Edits to a minibinder against an NADPH-dependent FMN reductase-like domain-containing protein

Target, from Pseudomonadota (possibly one domain of the protein): MRNLLIVSHVPSDNTLQLAQWVVSGAGSGKVKVEFTRPLQTGPEQVLSADGIILGTTENFGYMSGAMKDFFDRIYYACLEETRGLPYALFIRAGQDGQGAKTSIERIVTGLGWRAVQEPLICKGDVSQFQEPCHQLGALMAMGLEQAIF

Starting binder, 72 residues: NEELEYTREKLKDLFDIREILLERNGGSPSQASAQSVKDPEDREAYKKAQEEEKEAFEELQKLREEEEEESQ

Folding the sequences together gives this model.
């Protein structure tokens, strides 16, 4: 059974809700799902993952500090062994989310991770993102289960 | 299930096409965005592949559910 790691910064009830919808969607596939916070996630979990979903707030036109700390700690340990790792991204944005998106893409380009869909930008009332978050998780889980990636 | 296998292989091909188009235009497989594909014809092909991926994933989910029901 494939392993799906979901690493999401969840500083608020709204960000937790987004992550929970993603986790719910991931549950539709025959994969082992692990949901963790960036500060509590190390290289061993990333090295064991067959796919990864990243969640961040947009803070000052960049990813959250917790997410940056995660990348600082896992980057070189995972660089040679995770090339081609399928990933997806969702962003809780106050603006257009492009700064957070770009900051993540610069790092994952260096790691050689493979984007499975466009980043999901969640601006405004979170209730409108239940279905998109569910589908983001479901697409990743199904893709791993069926060996699409 | 032959239909399931066909849909799975189609999806693999569609993802490969998007990545080829990105790389040919100086982009990265880490960027899943049509705006990263500079050539207009390649960008249109990229968008078409994305649409086909959505449709094929919906079909894959349906076929997988049908297979599970038949196995019970």
């Amino acid at each position: 059974m494939r392993n799906l790691l979901i690493v999401s910064h969840v500083p608020s009830d709204n960000t937790l809700q987004l992550a929970q919808w993603v986790v719910s969607g991931a549950g539709s596939g025959k994969v082992k799902v692990e949901f963790t916070r960036p500060l509590q996630t190390g290289p061993e979990q990333v090295l064991s993952a067959d796919g990864i979903i990243l969640g961040t707030t947009e803070n000052f036109g960049y990813m959250s500090g917790a997410m940056k700390d995660f990348f600082d700690r896992i980057y070189y340990a995972c660089l040679e062994e995770t090339r081609g790792l399928p990933y997806a991204l969702f962003i809780r944005a106050g603006q257009d989310g492009q700064g957070a998106k770009t900051s993540i893409e610069r790092i994952v380009t260096g790691l050689g991770w493979r984007a499975v869909q466009e980043p999901l930008i969640c601006k405004g009332d979170v209730s409108q993102f239940q279905e998109p978050c569910h589908q983001l998780g479901a697409l990743m889980a199904m893709g791993l289960e069926q060996a699409i990636f | 299930n032959e239909e399931l296998e066909y849909t799975r292989e189609k999806l693999k091909d569609l993802f490969d096409i998007r990545e080829i188009l990105l790389e040919r235009n100086g982009g990265s497989p880490s960027q899943a965005s049509a705006q990263s594909v500079k050539d207009p014809e390649d960008r249109e092909a990229y968008k078409k592949a994305q649409e086909e991926e959505k449709e094929a994933f919906e079909e894959l989910q349906k076929l997988r559910e049908e297979e599970e029901e038949e196995s019970q």

The site combines a target loop, Trp113 to Glu118, with a hydrophobic patch formed by Leu139 and Met142 on a helix and Ile148 and Phe149 just beyond it. The binder meets it with two helices and their connecting loop. All structures and outcomes here are computed, not measured. Each step edits the working design, the best so far.

Step 1. P29L+S33V edits the binder loop, where Pro29 shares a backbone hydrogen bond with target Ala115 and Ser33 grazes target Lys101 and Glu118. The predicted result is far poorer binding, and the pair is dropped. Leu29 lies along target Ala115 to Glu118 without that bond, suggesting that proline helps shape the loop for backbone pairing, though Val33 may also contribute.

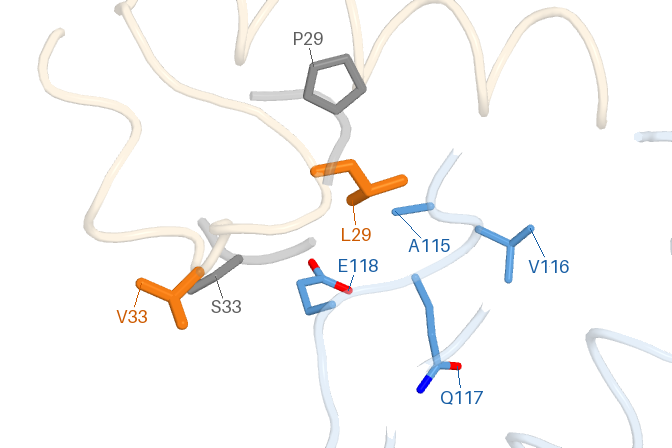
P29L+S33V near target Ala115 to Glu118, with the old binder laid onto the new pose, old side chains gray, new ones orange and target residues blue. Dashes in these pictures mark polar contacts in a single prediction; some don't hold up in repeat predictions, and the text doesn't count them.

Step 2. S30G+Q50Y+F57L spans the loop and helix 2. Binder Ser30 hydrogen-bonds to target Tyr87, Val108 and Trp113, Gln50 bonds to target Glu118, and Phe57 covers the hydrophobic patch. With these edits, the binder is predicted to be weaker than the working design, which stands. Gly30 keeps only the Tyr87 bond, Tyr50 bonds to the Glu118 backbone, and Leu57 covers less of the patch. Their separate effects are unresolved.

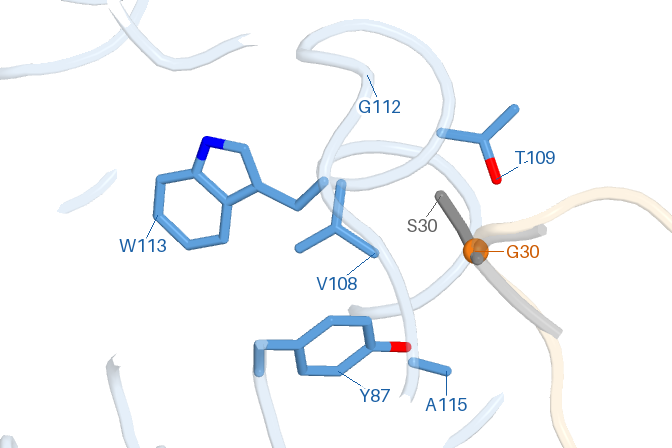
S30G beside target Tyr87, Val108, Thr109 and Trp113.

Step 3. F15W+E19S alters helix 1, where Phe15 rests on target Val116, Ile148 and Phe149 and Glu19 forms a salt bridge with target Arg114. Modelled binding stays about where it was, and neither edit is kept. Trp15 leaves Ile148 but adds packing and a backbone bond at Arg114, possibly offsetting the salt bridge that Ser19 cannot make.

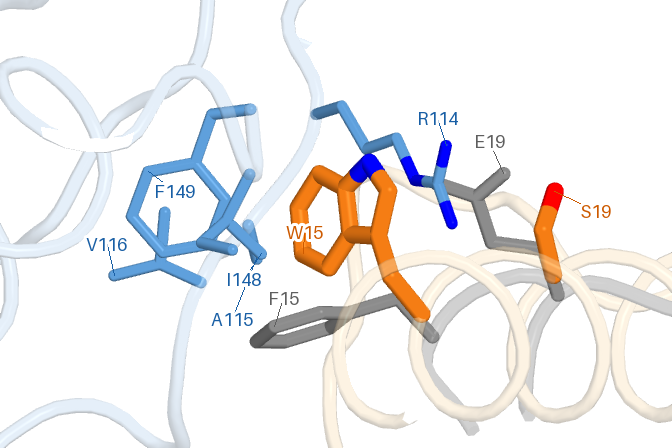
F15W+E19S with target Arg114, Val116, Ile148 and Phe149.

Step 4. L60I+R64K alters helix 2. Binder Leu60 touches target Met142, Gln146 and Ile148, while Arg64 pairs with target Glu145 and bonds to the backbone of target Ser28. With both edits, the complex is expected to be less stable, so they are dropped. Ile60 loses Ile148, and Lys64 keeps the salt bridge but not the backbone bond. Side-chain shape probably matters here even when hydrophobicity and charge are conserved.

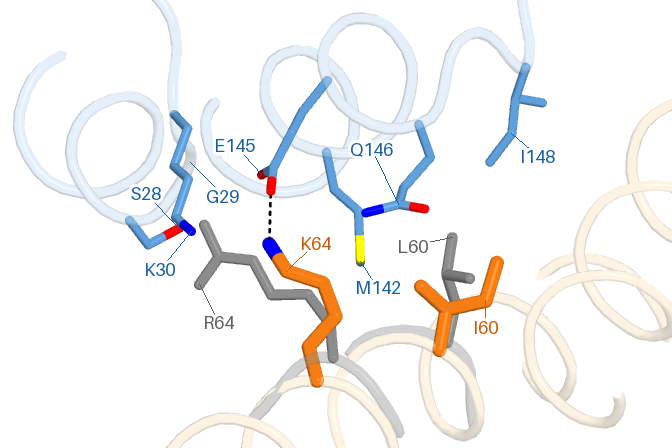
L60I+R64K with target Ser28, Met142, Glu145 and Ile148.

Step 5. S28E+Q35E+F57L replaces binder loop residues Ser28, which brushes target Thr109, and Gln35, which has no lasting contact, along with Phe57 on the patch. The net prediction is essentially unchanged binding, and the working design stands. Leu57 covers less of the patch and binder Ser30 loses its bonds to the target backbone, but Glu28, Ser30 and Gln31 of the loop all engage Thr109, perhaps compensating.

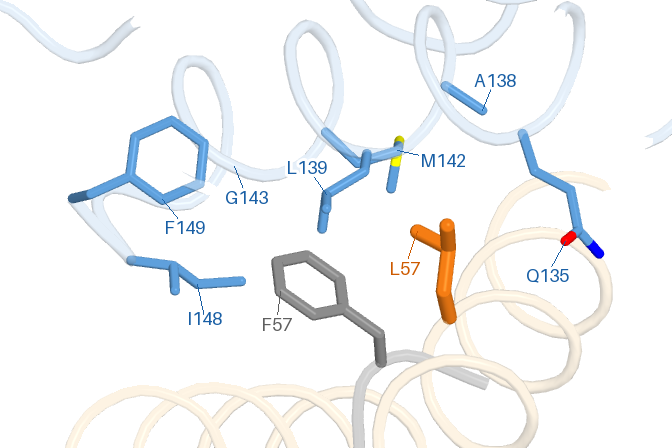
F57L against target Leu139, Met142, Gly143 and Phe149.

Step 6. S33N+Q50M changes binder Ser33, at the fringe of target Lys101 and Glu118, and Gln50, which bonds to Glu118. This binder is predicted to be about as strong as the working design and is not kept. Asn33 stays peripheral, and Met50 lies against Glu118, suggesting that packing can stand in for the hydrogen bond.

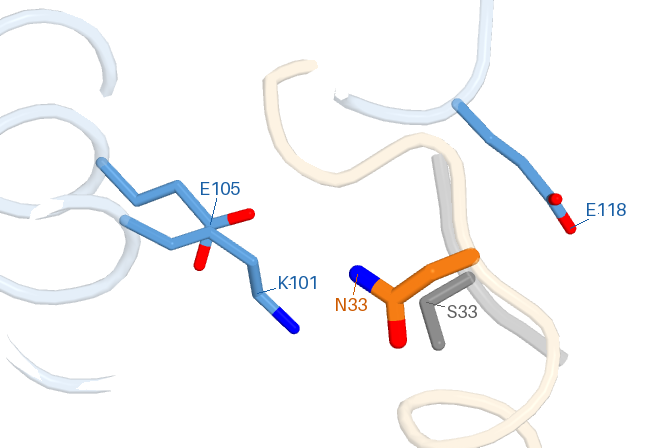
S33N near target Lys101, Glu105 and Glu118.

Step 7. L4V+K12F edits helix 1, where Leu4 grazes target Gln146 and Lys12 rests on target Ile148. Predicted binding gets far worse, and the pair is dropped. The variant cannot be placed reliably on the target, so contacts offer no explanation. Valine's low helix propensity or phenylalanine's bulk could be responsible.

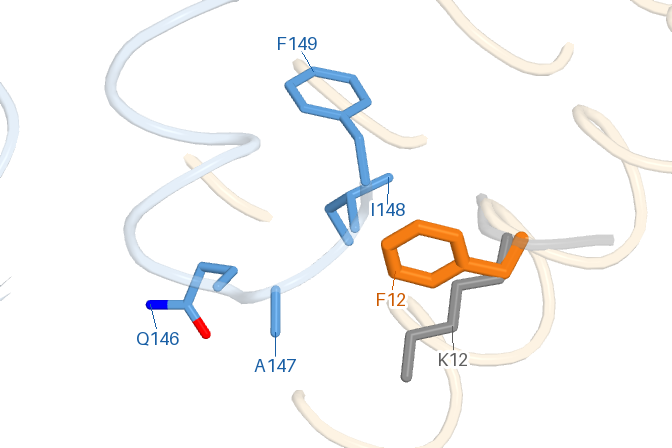
K12F laid onto the earlier design's pose, near target Gln146 to Phe149.

Step 8. F15A+Q61E changes binder Phe15, seated on target Val116, Ile148 and Phe149, and Gln61 of helix 2, which skims target Ala138 and Met142. Given these edits, the complex is computed to be less stable, and neither is kept. Glu61 touches Met142, but Ala15 only brushes target Arg114. Since tryptophan is tolerated in step 3, lost hydrophobic bulk is the likelier cause.

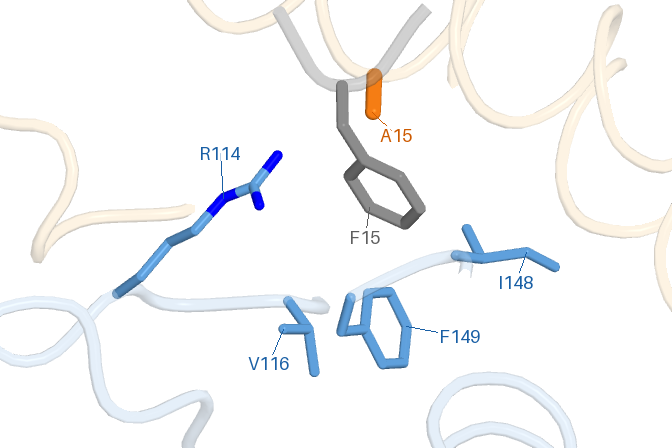
F15A with target Arg114, Val116, Ile148 and Phe149.

Step 9. L11A+S30G+Q50Y changes Leu11 of helix 1, which touches target Ile148, along with the binder's hydrogen-bonding Ser30 and Gln50. The predicted result is improved binding, and this becomes the working design. Gly30 keeps its bond to target Tyr87, and Tyr50 lies on target Gln117 and Glu118, bonding to the latter's backbone. Ala11 recedes from Ile148, which binder Phe57 now reaches. Two of these edits also appear in step 2, so the difference presumably involves position 11, position 57 or both.

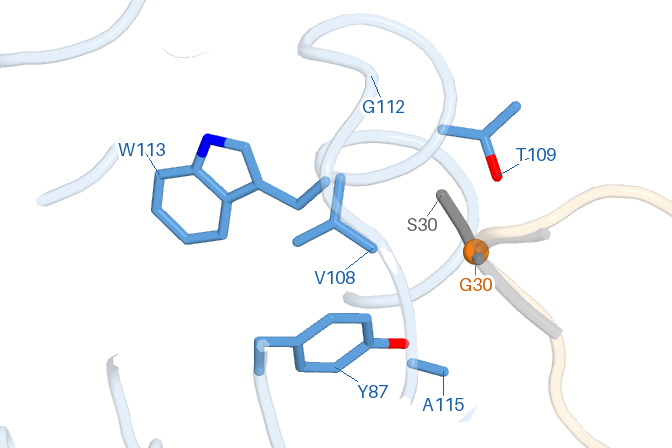
S30G among target Tyr87, Val108, Thr109 and Trp113.

Step 10. S28E+E58K replaces binder Ser28, now hydrogen-bonded to target Thr109, and Glu58 of helix 2, bonded to target Gln135. Carrying both, the binder is predicted to be stronger, and it becomes the working design. Each new side chain packs against the same partner, while binder Gln31 gains a bond to Thr109 and the binder's Ala34 backbone gains one to target Glu118. A better-seated loop may explain the gain.

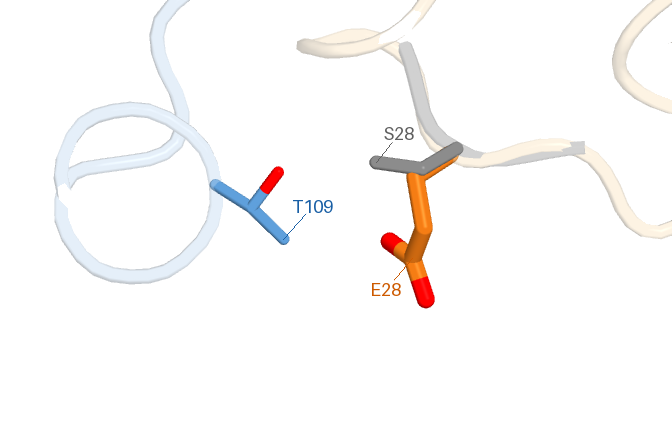
S28E beside target Thr109.

Step 11. F57L+Q61K edits helix 2, where Phe57 spans the patch and Gln61 now touches target Met142 and bonds to target Ser28. Modelled binding gets better, and both edits are carried forward. Leu57 retains target Leu139 and Met142, and Lys61 retains Met142. Elsewhere, binder Ala11 meets target Ile148 and binder Gly30 pairs with the backbone of target Trp113. Leucine may allow closer seating in this background, although it accompanies no gain in steps 2 and 5.

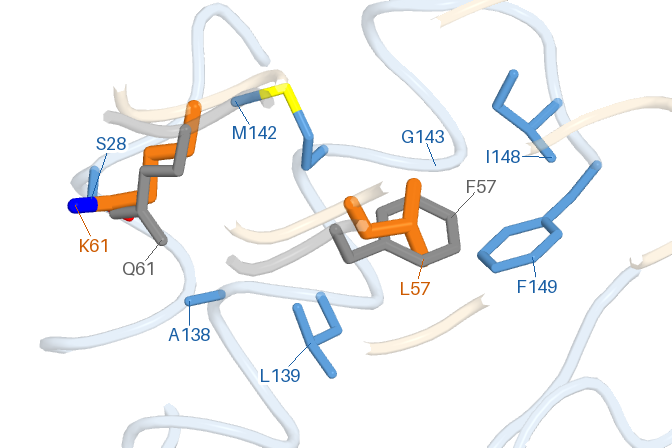
F57L+Q61K with target Ser28, Leu139, Met142 and Ile148.

Step 12. E19R+A32S+K54H changes binder Glu19, paired with target Arg114, loop residue Ala32, on target Ala115, and Lys54 of helix 2, on target Leu139. With these edits, a less stable complex is predicted, and they are dropped. Ser32 and His54 keep those partners, while Arg19 trades the salt bridge for a bond to the Ala115 backbone. The binder loop also loses its bond to target Trp113. A positive charge near Arg114 may unsettle this region.

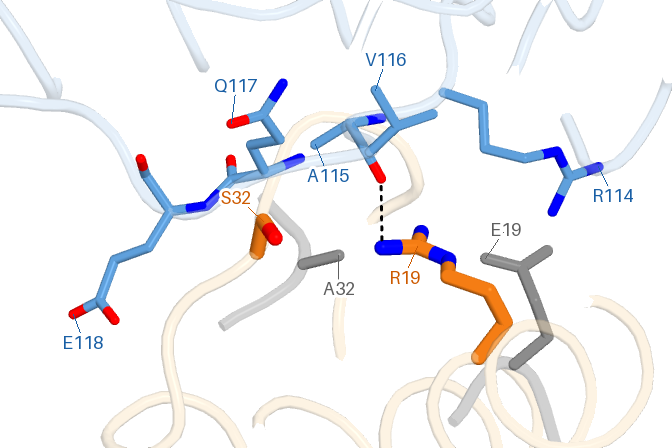
E19R+A32S along target Arg114 to Glu118.

Step 13. R18Q+Q35E+K62R changes Arg18 of helix 1, bonded to the backbone of target Val116, loop residue Gln35, which grazes target Lys101, and Lys62 of helix 2, which has no regular partner. The prediction is far poorer binding, so the working design stands. None of the new residues holds a contact, and binder Lys12 loses its bond to the backbone of target Ile148. Glutamine may be too short to replace the arginine.

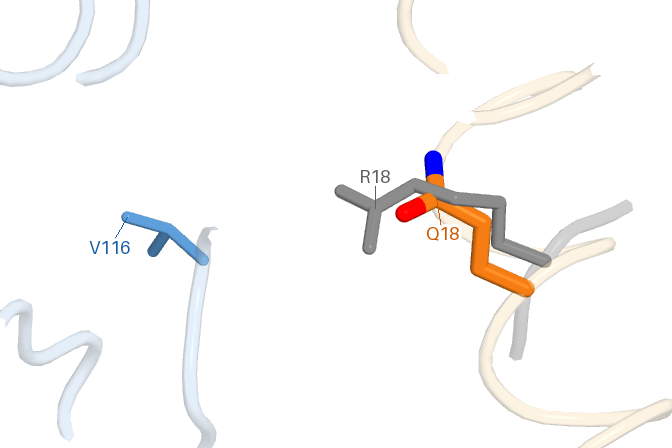
R18Q beside target Val116.

Step 14. D13S+E19Q edits helix 1, where Asp13 makes no persistent contact and Glu19 pairs with target Arg114. The resulting binder is predicted to be little different from the working design and is not kept. Ser13 stays free and Gln19 only skims Arg114. Together with steps 3 and 12, this suggests that removing the charge is tolerated better than reversing it.

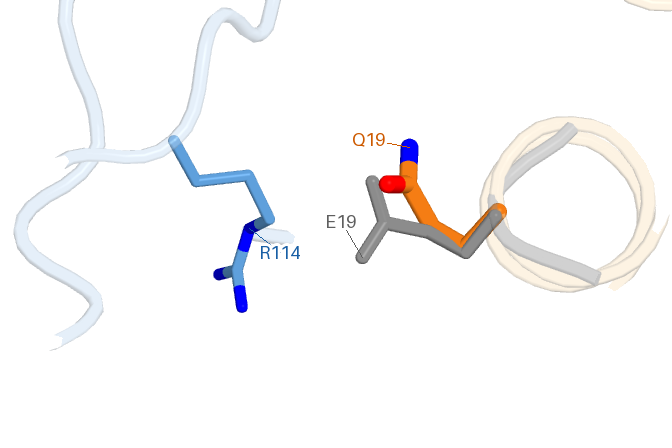
E19Q beside target Arg114.

Step 15. R18Q+K62R changes binder Arg18, bonded to target Val116, and the uninvolved Lys62, this time leaving Gln35 in place. Computed binding gets worse, and the pair is dropped. Neither new residue engages the target, again implicating the lost Val116 bond, though K62R is not excluded. The milder decline suggests that Q35E adds a cost in step 13, which its own sparse contacts do not explain.

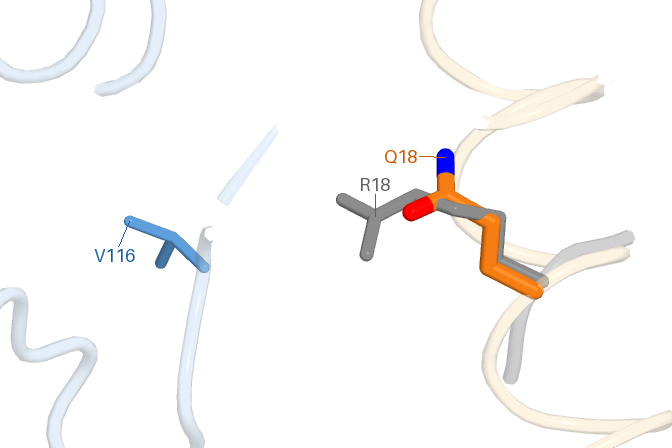
R18Q with target Val116.

Step 16. R18Q+G30A+E68D changes binder Arg18, bonded to target Val116, Gly30, bonded to target Tyr87 and Trp113, and Glu68 of helix 2, salt-bridged to target Lys30. With all three, the complex is expected to be far less stable, and none is kept. The binder shifts and all those interactions disappear. Alanine may distort the loop and aspartate may lack the reach, but neither effect is separated from that of R18Q.

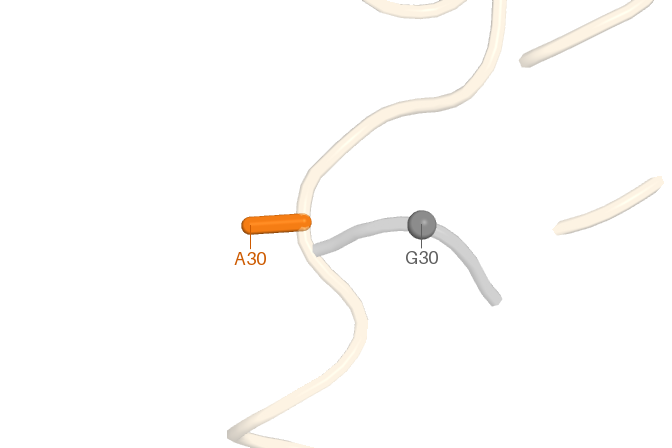
G30A with the old binder laid onto the new pose and no target residue near enough to draw.

The best design is that of step 11, which carries L11A+S28E+S30G+Q50Y+F57L+E58K+Q61K. It is predicted to bind far better than the start, with a confidently modelled interface.

Final binder: NEELEYTREKAKDLFDIREILLERNGGEPGQASAQSVKDPEDREAYKKAYEEEKEALKELKKLREEEEEESQ

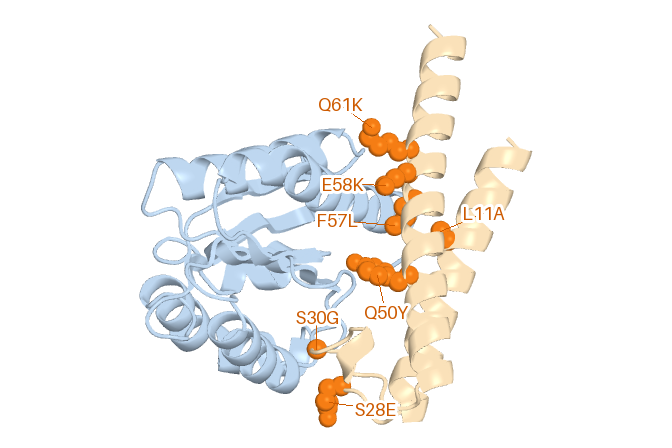
The final complex, with the target pale blue, the binder pale orange and side chains that differ from the start as orange spheres.

The predictions favor a binder that hydrogen-bonds to the backbone of the target's loop while covering the neighboring hydrophobic patch. Binder Pro29 and Gly30 pair backbone to backbone with target Ala115 and Trp113, and the long side chains of Arg18 and Tyr50 reach target Val116 and Glu118. The patch suits a large aromatic at binder position 15 and leucine at 60, with alanine at 11 and leucine at 57 favored only as parts of combinations. At the rim, binder Arg64 and Glu68 complement the charges of target Glu145 and Lys30, while binder Lys12, Glu28, Lys58 and Lys61 supply long polar side chains that also pack.

The predictions disfavor combinations that replace binder Pro29 or Arg18, put alanine at 15 or 30, place phenylalanine at 12, or shorten the charged residues at 64 and 68. Position 19, facing target Arg114, appears to accept an acidic or neutral polar side chain, but a positive one is probably best avoided.